# Side-chain substitutions in a nanobody against glycine cleavage system H protein

The target is the glycine cleavage system H protein of Uruburuella suis, or possibly one domain of it.

Target sequence: MSASELYIGEDTDRQFVVVDLSKAATWELFERIRDGMAAIVPEYIPQFEGEYAGGVMSISGLQAEAFVQVSQIIMQACSAAVLQPFNADLKTALEADLRFKNAAV

Starting nanobody: QVQLVESGGGLVRPGGSLRLSCAASGSTSGIIHMGWYRQAPGKQRELVARIGRRGNTDYADSVKGRFTISRDNAKNAVYLQMNSLKPEDTAVYYCNASVLRGRLYDYWGQGTQVTVSS

Predicted structure:
């Protein structure tokens, strides 16, 4: 029961924003996000790991400042070959989120 | 805030089939997964089958090839077709819905008994 998606958050219509991934990409992204959270929002790591163990990878619960920093980690992680096929979808979903847009103001 | 109602359980002989149904009501917009767990007497509740938003499925090894999970998005319902039933499939089957709202919440039905006996 492994995750194969990243749940970003809800849009303004309360519809989930989700990026589909491969299993290999999901594992790679999980490790990079978790490692990055140690310096950004270490208190979220137990929730992130627990949900992943249950087959759900989600950053929907991040507060705005942490969301922006984690988004930058995700976009930089797309330099990895296994993540490059998902780069456009990840970038589009992250940059459309209000937590990201409001920080860009 | 999600209510789950199961139906379709019962008594069946080995090799038989049953179809379980579960309907979700209430605040259903946040459901990301629906599925079936089972619990036999003296055992821990275990995942049987799960279906996600995009129709991706996951099965316990013990039921692969025999059980099929499906959903009807319009009705917020999930179904478990159970074929080639064995005595070890005897358990209470629980419908589950996982709701994502900042964090993951699980909701459970009351359970429906499945008994496979000669």
């Amino acid at each position: 029961m492994s995750a194969s998606e990243l749940y970003i958050g809800e849009d303004t219509d309360r519809q989930f924003v989700v990026v589909d991934l491969s299993k290999a990409a999901t594992w790679e992204l999980f490790e990079r996000i978790r490692d990055g959270m140690a310096a950004i929002v270490p208190e979220y790591i137990p929730q992130f790991e627990g949900e992943y163990a249950g087959g759900v990878m989600s950053i929907s619960g991040l507060q705005a400042e942490a969301f922006v920093q984690v988004s930058q980690i995700i976009m930089q992680a797309c330099s990895a070959a296994v993540l490059q096929p998902f780069n456009a979808d990840l970038k589009t979903a992250l940059e459309a989120d209000l937590r990201f847009k409001n920080a860009a103001v | 805030q999600v209510q789950l109602v199961e139906s379709g359980g019962g008594l069946v002989r080995p090799g038989g089939s049953l179809r379980l149904s579960c309907a979700a009501s209430g605040s259903t917009s946040g459901i990301i997964h629906m599925g079936w767990y089972r619990q036999a007497p003296g055992k821990q509740r275990e995942l049987v089958a799960r279906i996600g938003r995009r129709g991706n499925t996951d099965y316990a090894d013990s039921v692969k090839g025999r059980f099929t999970i499906s959903r009807d998005n319009a009705k917020n319902a999930v179904y478990l077709q159970m074929n080639s039933l064995k005595p070890e499939d005897t358990a209470v089957y629980y419908c589950n819905a996982s709701v994502l709202r900042g964090r993951l919440y699980d909701y459970w039905g009351q359970g429906t008994q499945v008994t496979v006996s000669s």

The site comprises target strands bearing Tyr7, Phe16 and several charged residues, a helix bearing Gln47 and Glu51, the Val56 loop and the N-terminus. Numbering is sequential along each chain and follows no antibody scheme. Structures and outcomes alike are computed, with no laboratory measurement. Each design is built on and compared with the template, the best design so far.

## Arg50Leu and Leu100Arg

Arg50Leu with Leu100Arg likely disfavors complex formation strongly. In the template, CDR2 Arg50 hydrogen-bonds to the target's Gly54 backbone, and CDR3 Leu100 rests against target Tyr7, Phe16 and Ser58. The variant has no reliable pose, perhaps because it removes that bond and introduces charge into a largely nonpolar patch.

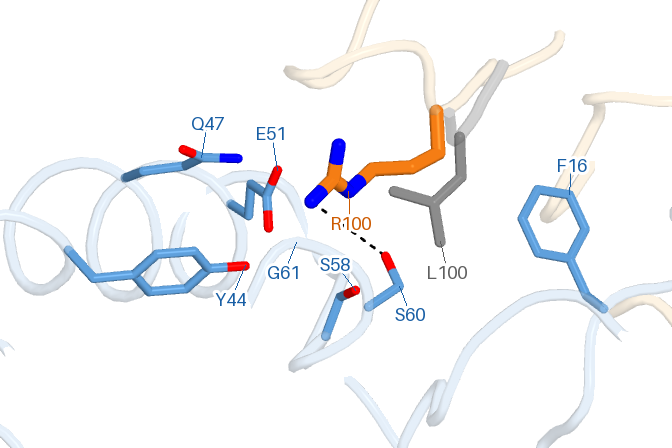
Leu100Arg near target Phe16, Glu51 and Ser58, with the old side chain gray, the new one orange and target residues blue. Dashes in these pictures mark polar contacts in a single prediction; the discussion ignores those that don't recur across predictions.

## Gly30Glu, Asn56Tyr, Asp58Glu and Leu100Phe

The variant with Gly30Glu, Asn56Tyr, Asp58Glu and Leu100Phe looks like a far worse binder in prediction. Originally, CDR1 Gly30 grazes target Phe16, CDR2 Asn56 has no steady partner, and Asp58 hydrogen-bonds to the target's Met1 backbone. No dependable pose emerges; phenylalanine may crowd the site that Leu100 fills.

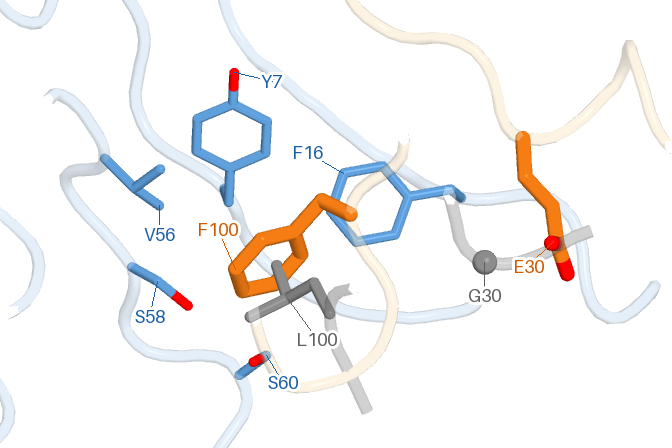
Leu100Phe and Gly30Glu near target Tyr7, Phe16 and Ser58.

## Ile32Leu and Leu100Met

Ile32Leu with Leu100Met greatly reduces predicted affinity. CDR1 Ile32 normally lies against target Tyr7, Phe16 and Val56, sharing the aromatic pair with Leu100. Both replacements remain hydrophobic, yet the pose becomes uncertain, suggesting that shape matters here.

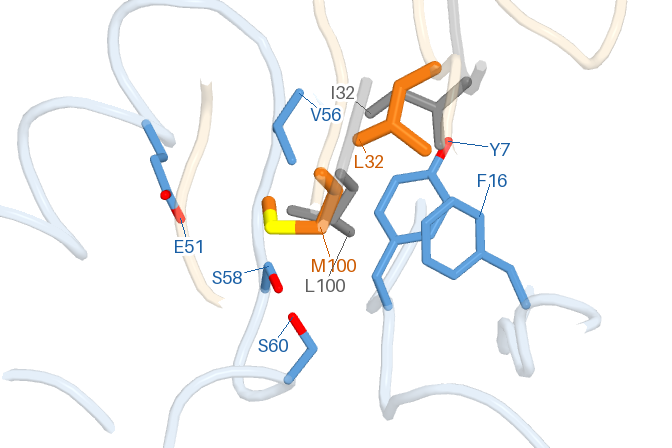
Leu100Met and Ile32Leu near target Tyr7, Phe16 and Val56.

## Ile32Leu and Arg54Tyr

With Ile32Leu and Arg54Tyr, modelled binding falls far below the template's. CDR2 Arg54 forms salt bridges with target Glu5 and Asp20 and a hydrogen bond with Ser4. Tyrosine cannot pair with those charges, but the variant has no trustworthy pose, and Leu32 could equally be responsible.

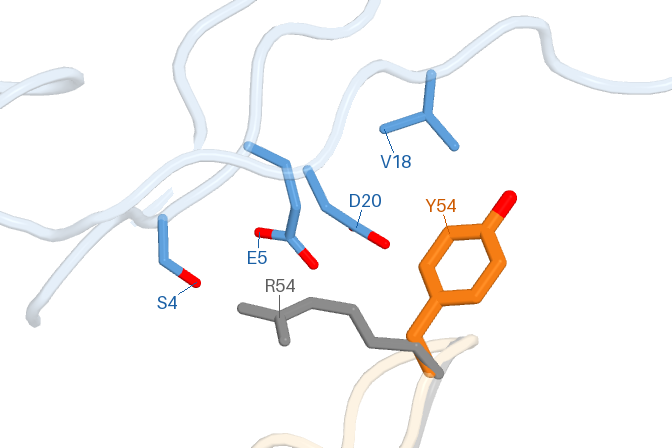
Arg54Tyr near target Ser4, Glu5 and Asp20.

## His33Arg

If the binder takes on His33Arg, its predicted engagement is enhanced. CDR1 His33 only brushes target Gly55 and Val56, whereas arginine hydrogen-bonds to the Gly54 backbone. The longer side chain plausibly brings a donor within reach of the carbonyl. This design becomes the template.

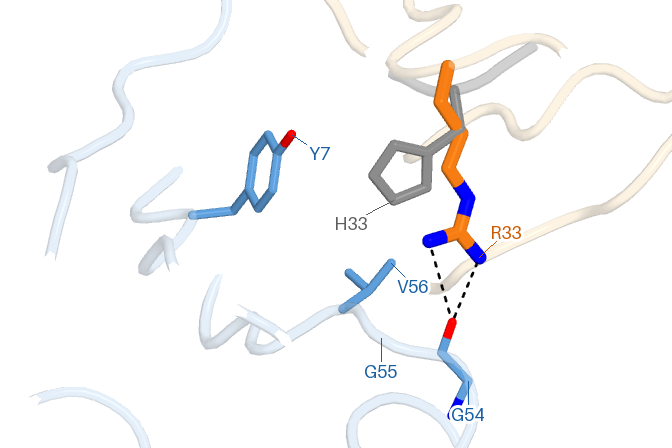
His33Arg near target Gly54, Gly55 and Val56.

## Arg50Ser

Computed binding by the Arg50Ser variant trails far behind the template's. Arg50 now lies against target Met1, which serine scarcely reaches. Binder Arg33 picks up contact with Met1, while Arg101 loses a salt bridge to target Glu10. Position 50 appears to need more bulk than serine offers.

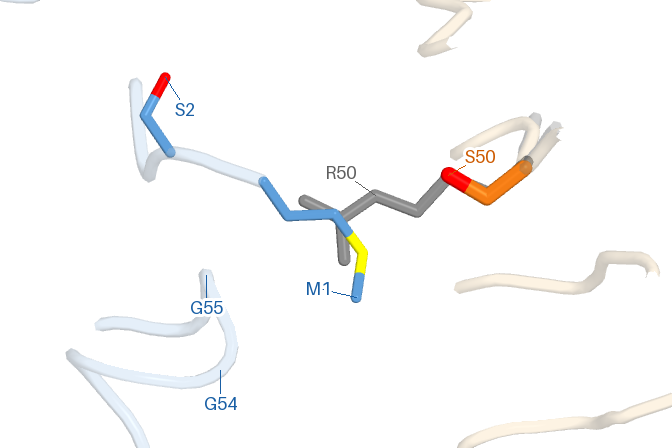
Arg50Ser near target Met1 and Gly54.

## Arg33Trp and Leu100Ile

Arg33Trp with Leu100Ile is expected to disfavor complex formation sharply. The pair replaces the arginine bonded to target Gly54 and moves the side-chain branch point beside target Tyr7 and Phe16. Either could spoil the fit, and no credible pose distinguishes them.

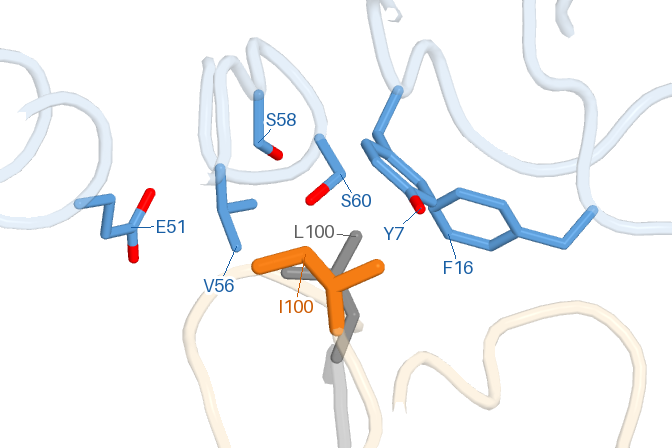
Leu100Ile near target Tyr7, Phe16 and Ser58.

## Ile32Asn, Asp58Gly, Leu100Pro and Leu104Glu

The design with Ile32Asn, Asp58Gly, Leu100Pro and Leu104Glu is predicted to be a much worse binder. In the template, CDR3 Leu104 contacts target Val56 and Glu51, hydrogen-bonding to the latter through its backbone. Three hydrophobic contact residues change together, along with a partner of target Met1, which probably explains why no pose is well defined.

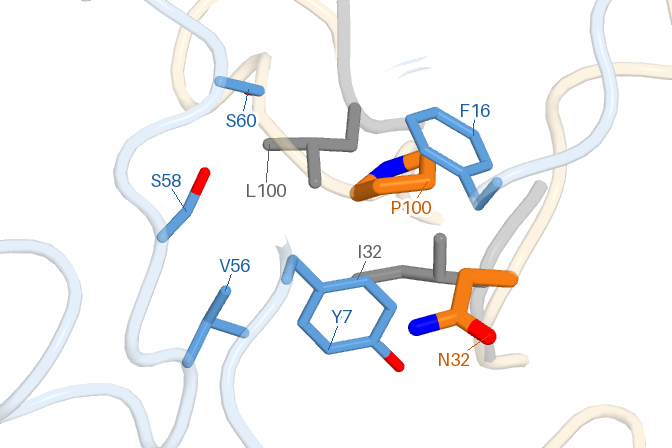
Leu100Pro and Ile32Asn, laid onto the template's pose, near target Tyr7, Phe16 and Val56.

## Arg103Tyr and Leu104Val

Arg103Tyr with Leu104Val markedly reduces computed affinity. CDR3 Arg103 only skims target Gln47 and Glu51, whereas tyrosine packs against and hydrogen-bonds to Gln47. Val104 keeps leucine's partners, although binder Arg101 loses its bridge to target Glu10. The local contacts do not explain so large a decline.

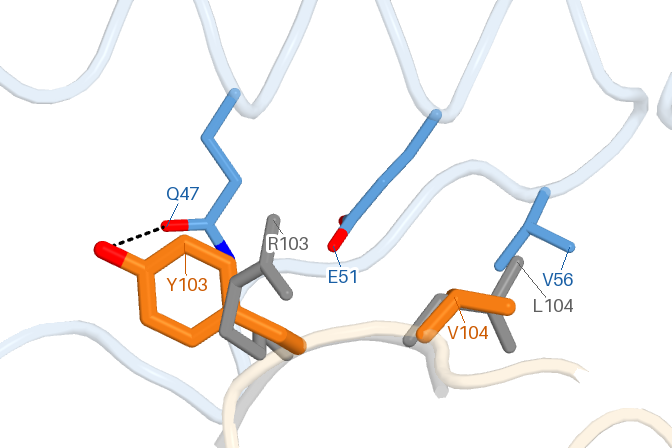
Leu104Val and Arg103Tyr near target Gln47, Glu51 and Val56.

## Leu100Tyr and Arg103Trp

With Leu100Tyr and Arg103Trp, the binder greatly underperforms the template in predicted binding. Large rings replace a leucine seated on target Tyr7 and Phe16 and a lightly engaged arginine. Crowding is possible, but the complex cannot be placed reliably.

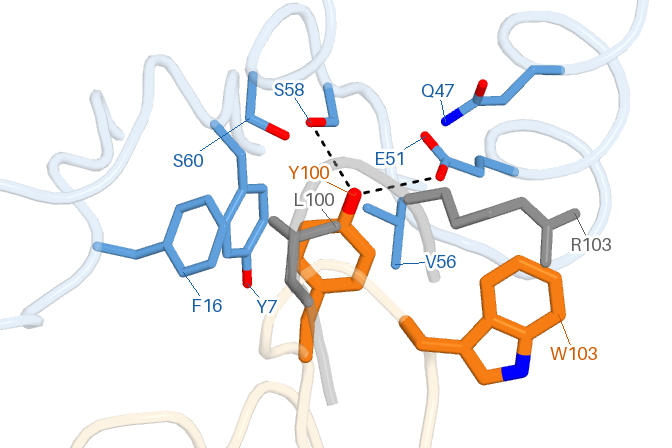
Leu100Tyr and Arg103Trp near target Tyr7, Phe16 and Gln47.

## Gly30Trp and Asp58Phe

If the binder takes on Gly30Trp and Asp58Phe, its modelled engagement is impaired. Trp30 gains packing against target Glu10 and Phe16, while Phe58 loses aspartate's contact with target Met1. That loss may outweigh the gain, or tryptophan may suit an acidic neighbor poorly.

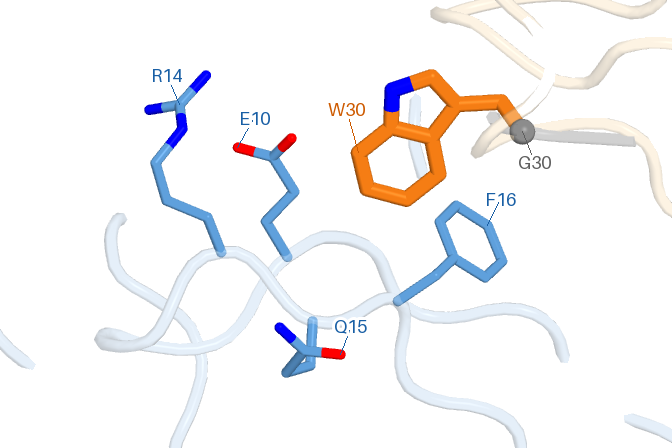
Gly30Trp near target Glu10, Arg14 and Phe16.

## Gly30Arg and Asn56Arg

With Gly30Arg and Asn56Arg, predicted binding surpasses the template's. Like tryptophan, Arg30 lies against target Glu10 and Phe16, but it also forms a salt bridge with Glu10, which binder Arg101 relinquishes. Previously unengaged, position 56 now hydrogen-bonds to target Ser4. Either may contribute, and both are carried forward.

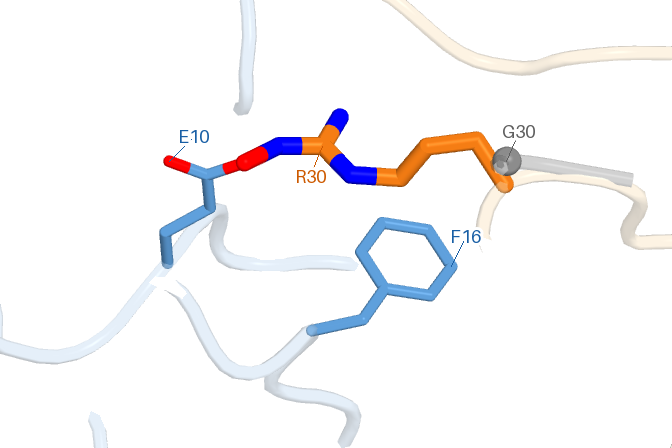
Gly30Arg near target Glu10 and Phe16.

## Arg33Thr and Gly102Asp

Arg33Thr with Gly102Asp likely disfavors complex formation. Thr33 loses the bond to target Gly54 and merely grazes Met1. In CDR3, Asp102 retains glycine's backbone hydrogen bond to target Gln47, and Arg101 gains one to target Ser60. Given the earlier benefit of Arg33, its removal is the likelier cause.

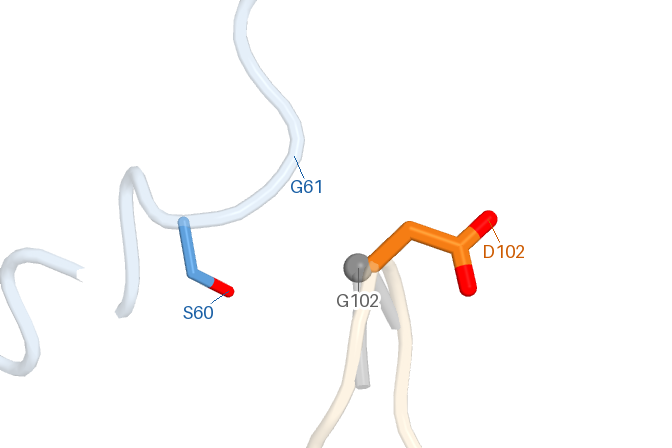
Gly102Asp near target Ser60 and Gly61.

## Gly102Ser and Leu104Trp

The variant with Gly102Ser and Leu104Trp is modelled as a far worse binder. The original residues hold target Gln47 and Glu51 through backbone hydrogen bonds. Reduced flexibility or added bulk could disturb this arrangement, though no convincing pose is available to show it.

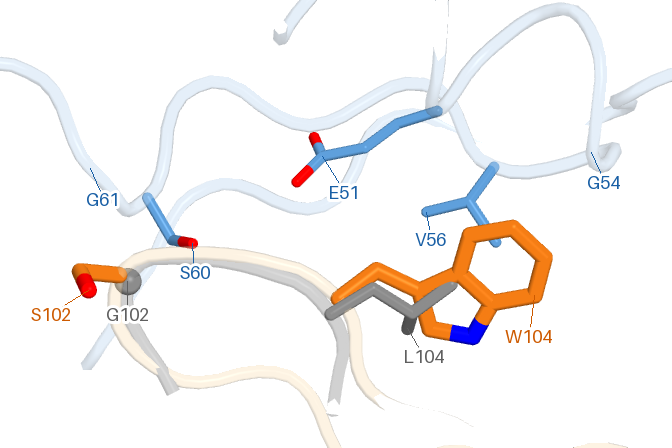
Leu104Trp and Gly102Ser near target Glu51, Val56 and Ser60.

## Gly52Met and Val99Thr

Gly52Met with Val99Thr enhances predicted affinity. CDR2 Met52 packs against target Met1, which glycine hardly reaches, while CDR3 position 99 has no steady contact before or after. Binder Arg30 gains a hydrogen bond to the target's Arg14 backbone, and binder Arg53 loses contacts with target Glu5 and Val18. Added nonpolar packing is a plausible cause, although Thr99 could act indirectly. Both substitutions enter the template.

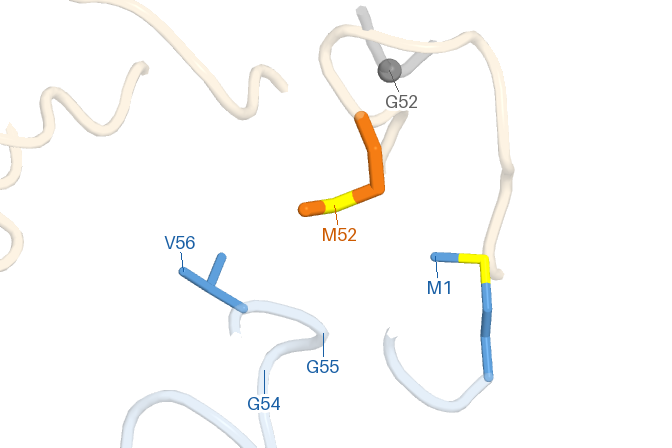
Gly52Met near target Met1, Gly55 and Val56.

## Arg50Tyr, Ser98Thr, Arg101Asp and Tyr105Glu

With Arg50Tyr, Ser98Thr, Arg101Asp and Tyr105Glu, the binder outperforms the template in computed binding. Position 50 shifts from target Gly54 to Met1, joined there by binder Arg33 and framework Leu47. Asp101 replaces an unengaged arginine and forms a salt bridge with target Arg14, despite lying near Glu10. CDR3 positions 98 and 105 remain without steady contacts. Charge pairing and enclosure of Met1 may both help, and all four substitutions are kept.

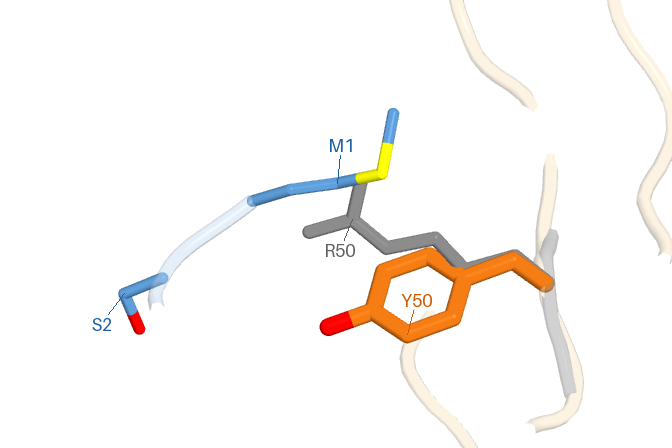
Arg50Tyr near target Met1 and Ser2, with the old binder laid onto the new pose.

## What the predictions favor

The best design combines Gly30Arg, His33Arg, Arg50Tyr, Gly52Met, Asn56Arg, Ser98Thr, Val99Thr, Arg101Asp and Tyr105Glu. Its predicted binding far exceeds that of the starting nanobody, and its interface is modelled with confidence.

Final sequence: QVQLVESGGGLVRPGGSLRLSCAASGSTSRIIRMGWYRQAPGKQRELVAYIMRRGRTDYADSVKGRFTISRDNAKNAVYLQMNSLKPEDTAVYYCNATTLDGRLEDYWGQGTQVTVSS

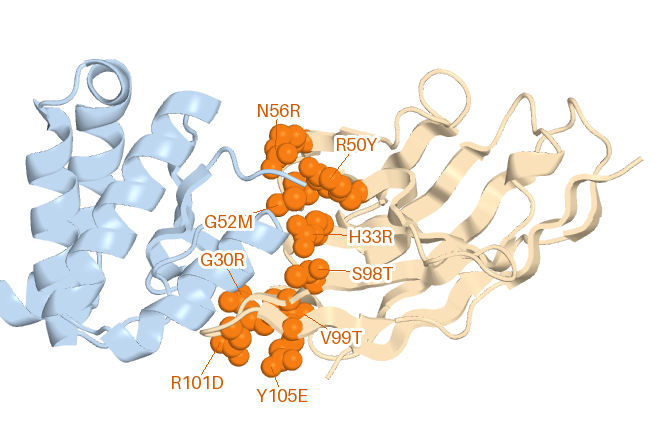
The final complex, with the target pale blue, the binder pale orange and side chains that differ from the start as orange spheres.

The predictions favor an aliphatic binder core of Ile32, Leu100 and Leu104 over target Tyr7, Phe16 and Val56, with the backbones of binder Gly102 and Leu104 bonded to the helix. Around it, they favor binder arginines at 30 for target Glu10, at 33 for the Gly54 backbone, at 54 for Asp20 and at 56 for Ser4 and Glu5. Binder Asp101 complements target Arg14, and substantial side chains at binder positions 50 and 52 appear to suit the region around target Met1.

They disfavor serine at binder position 50, and every design that replaces Ile32, Leu100 or Leu104 fares far worse, even when the change is conservative. Only His33Arg and Arg50Ser are tested alone, so the other preferences are inferred from combined substitutions.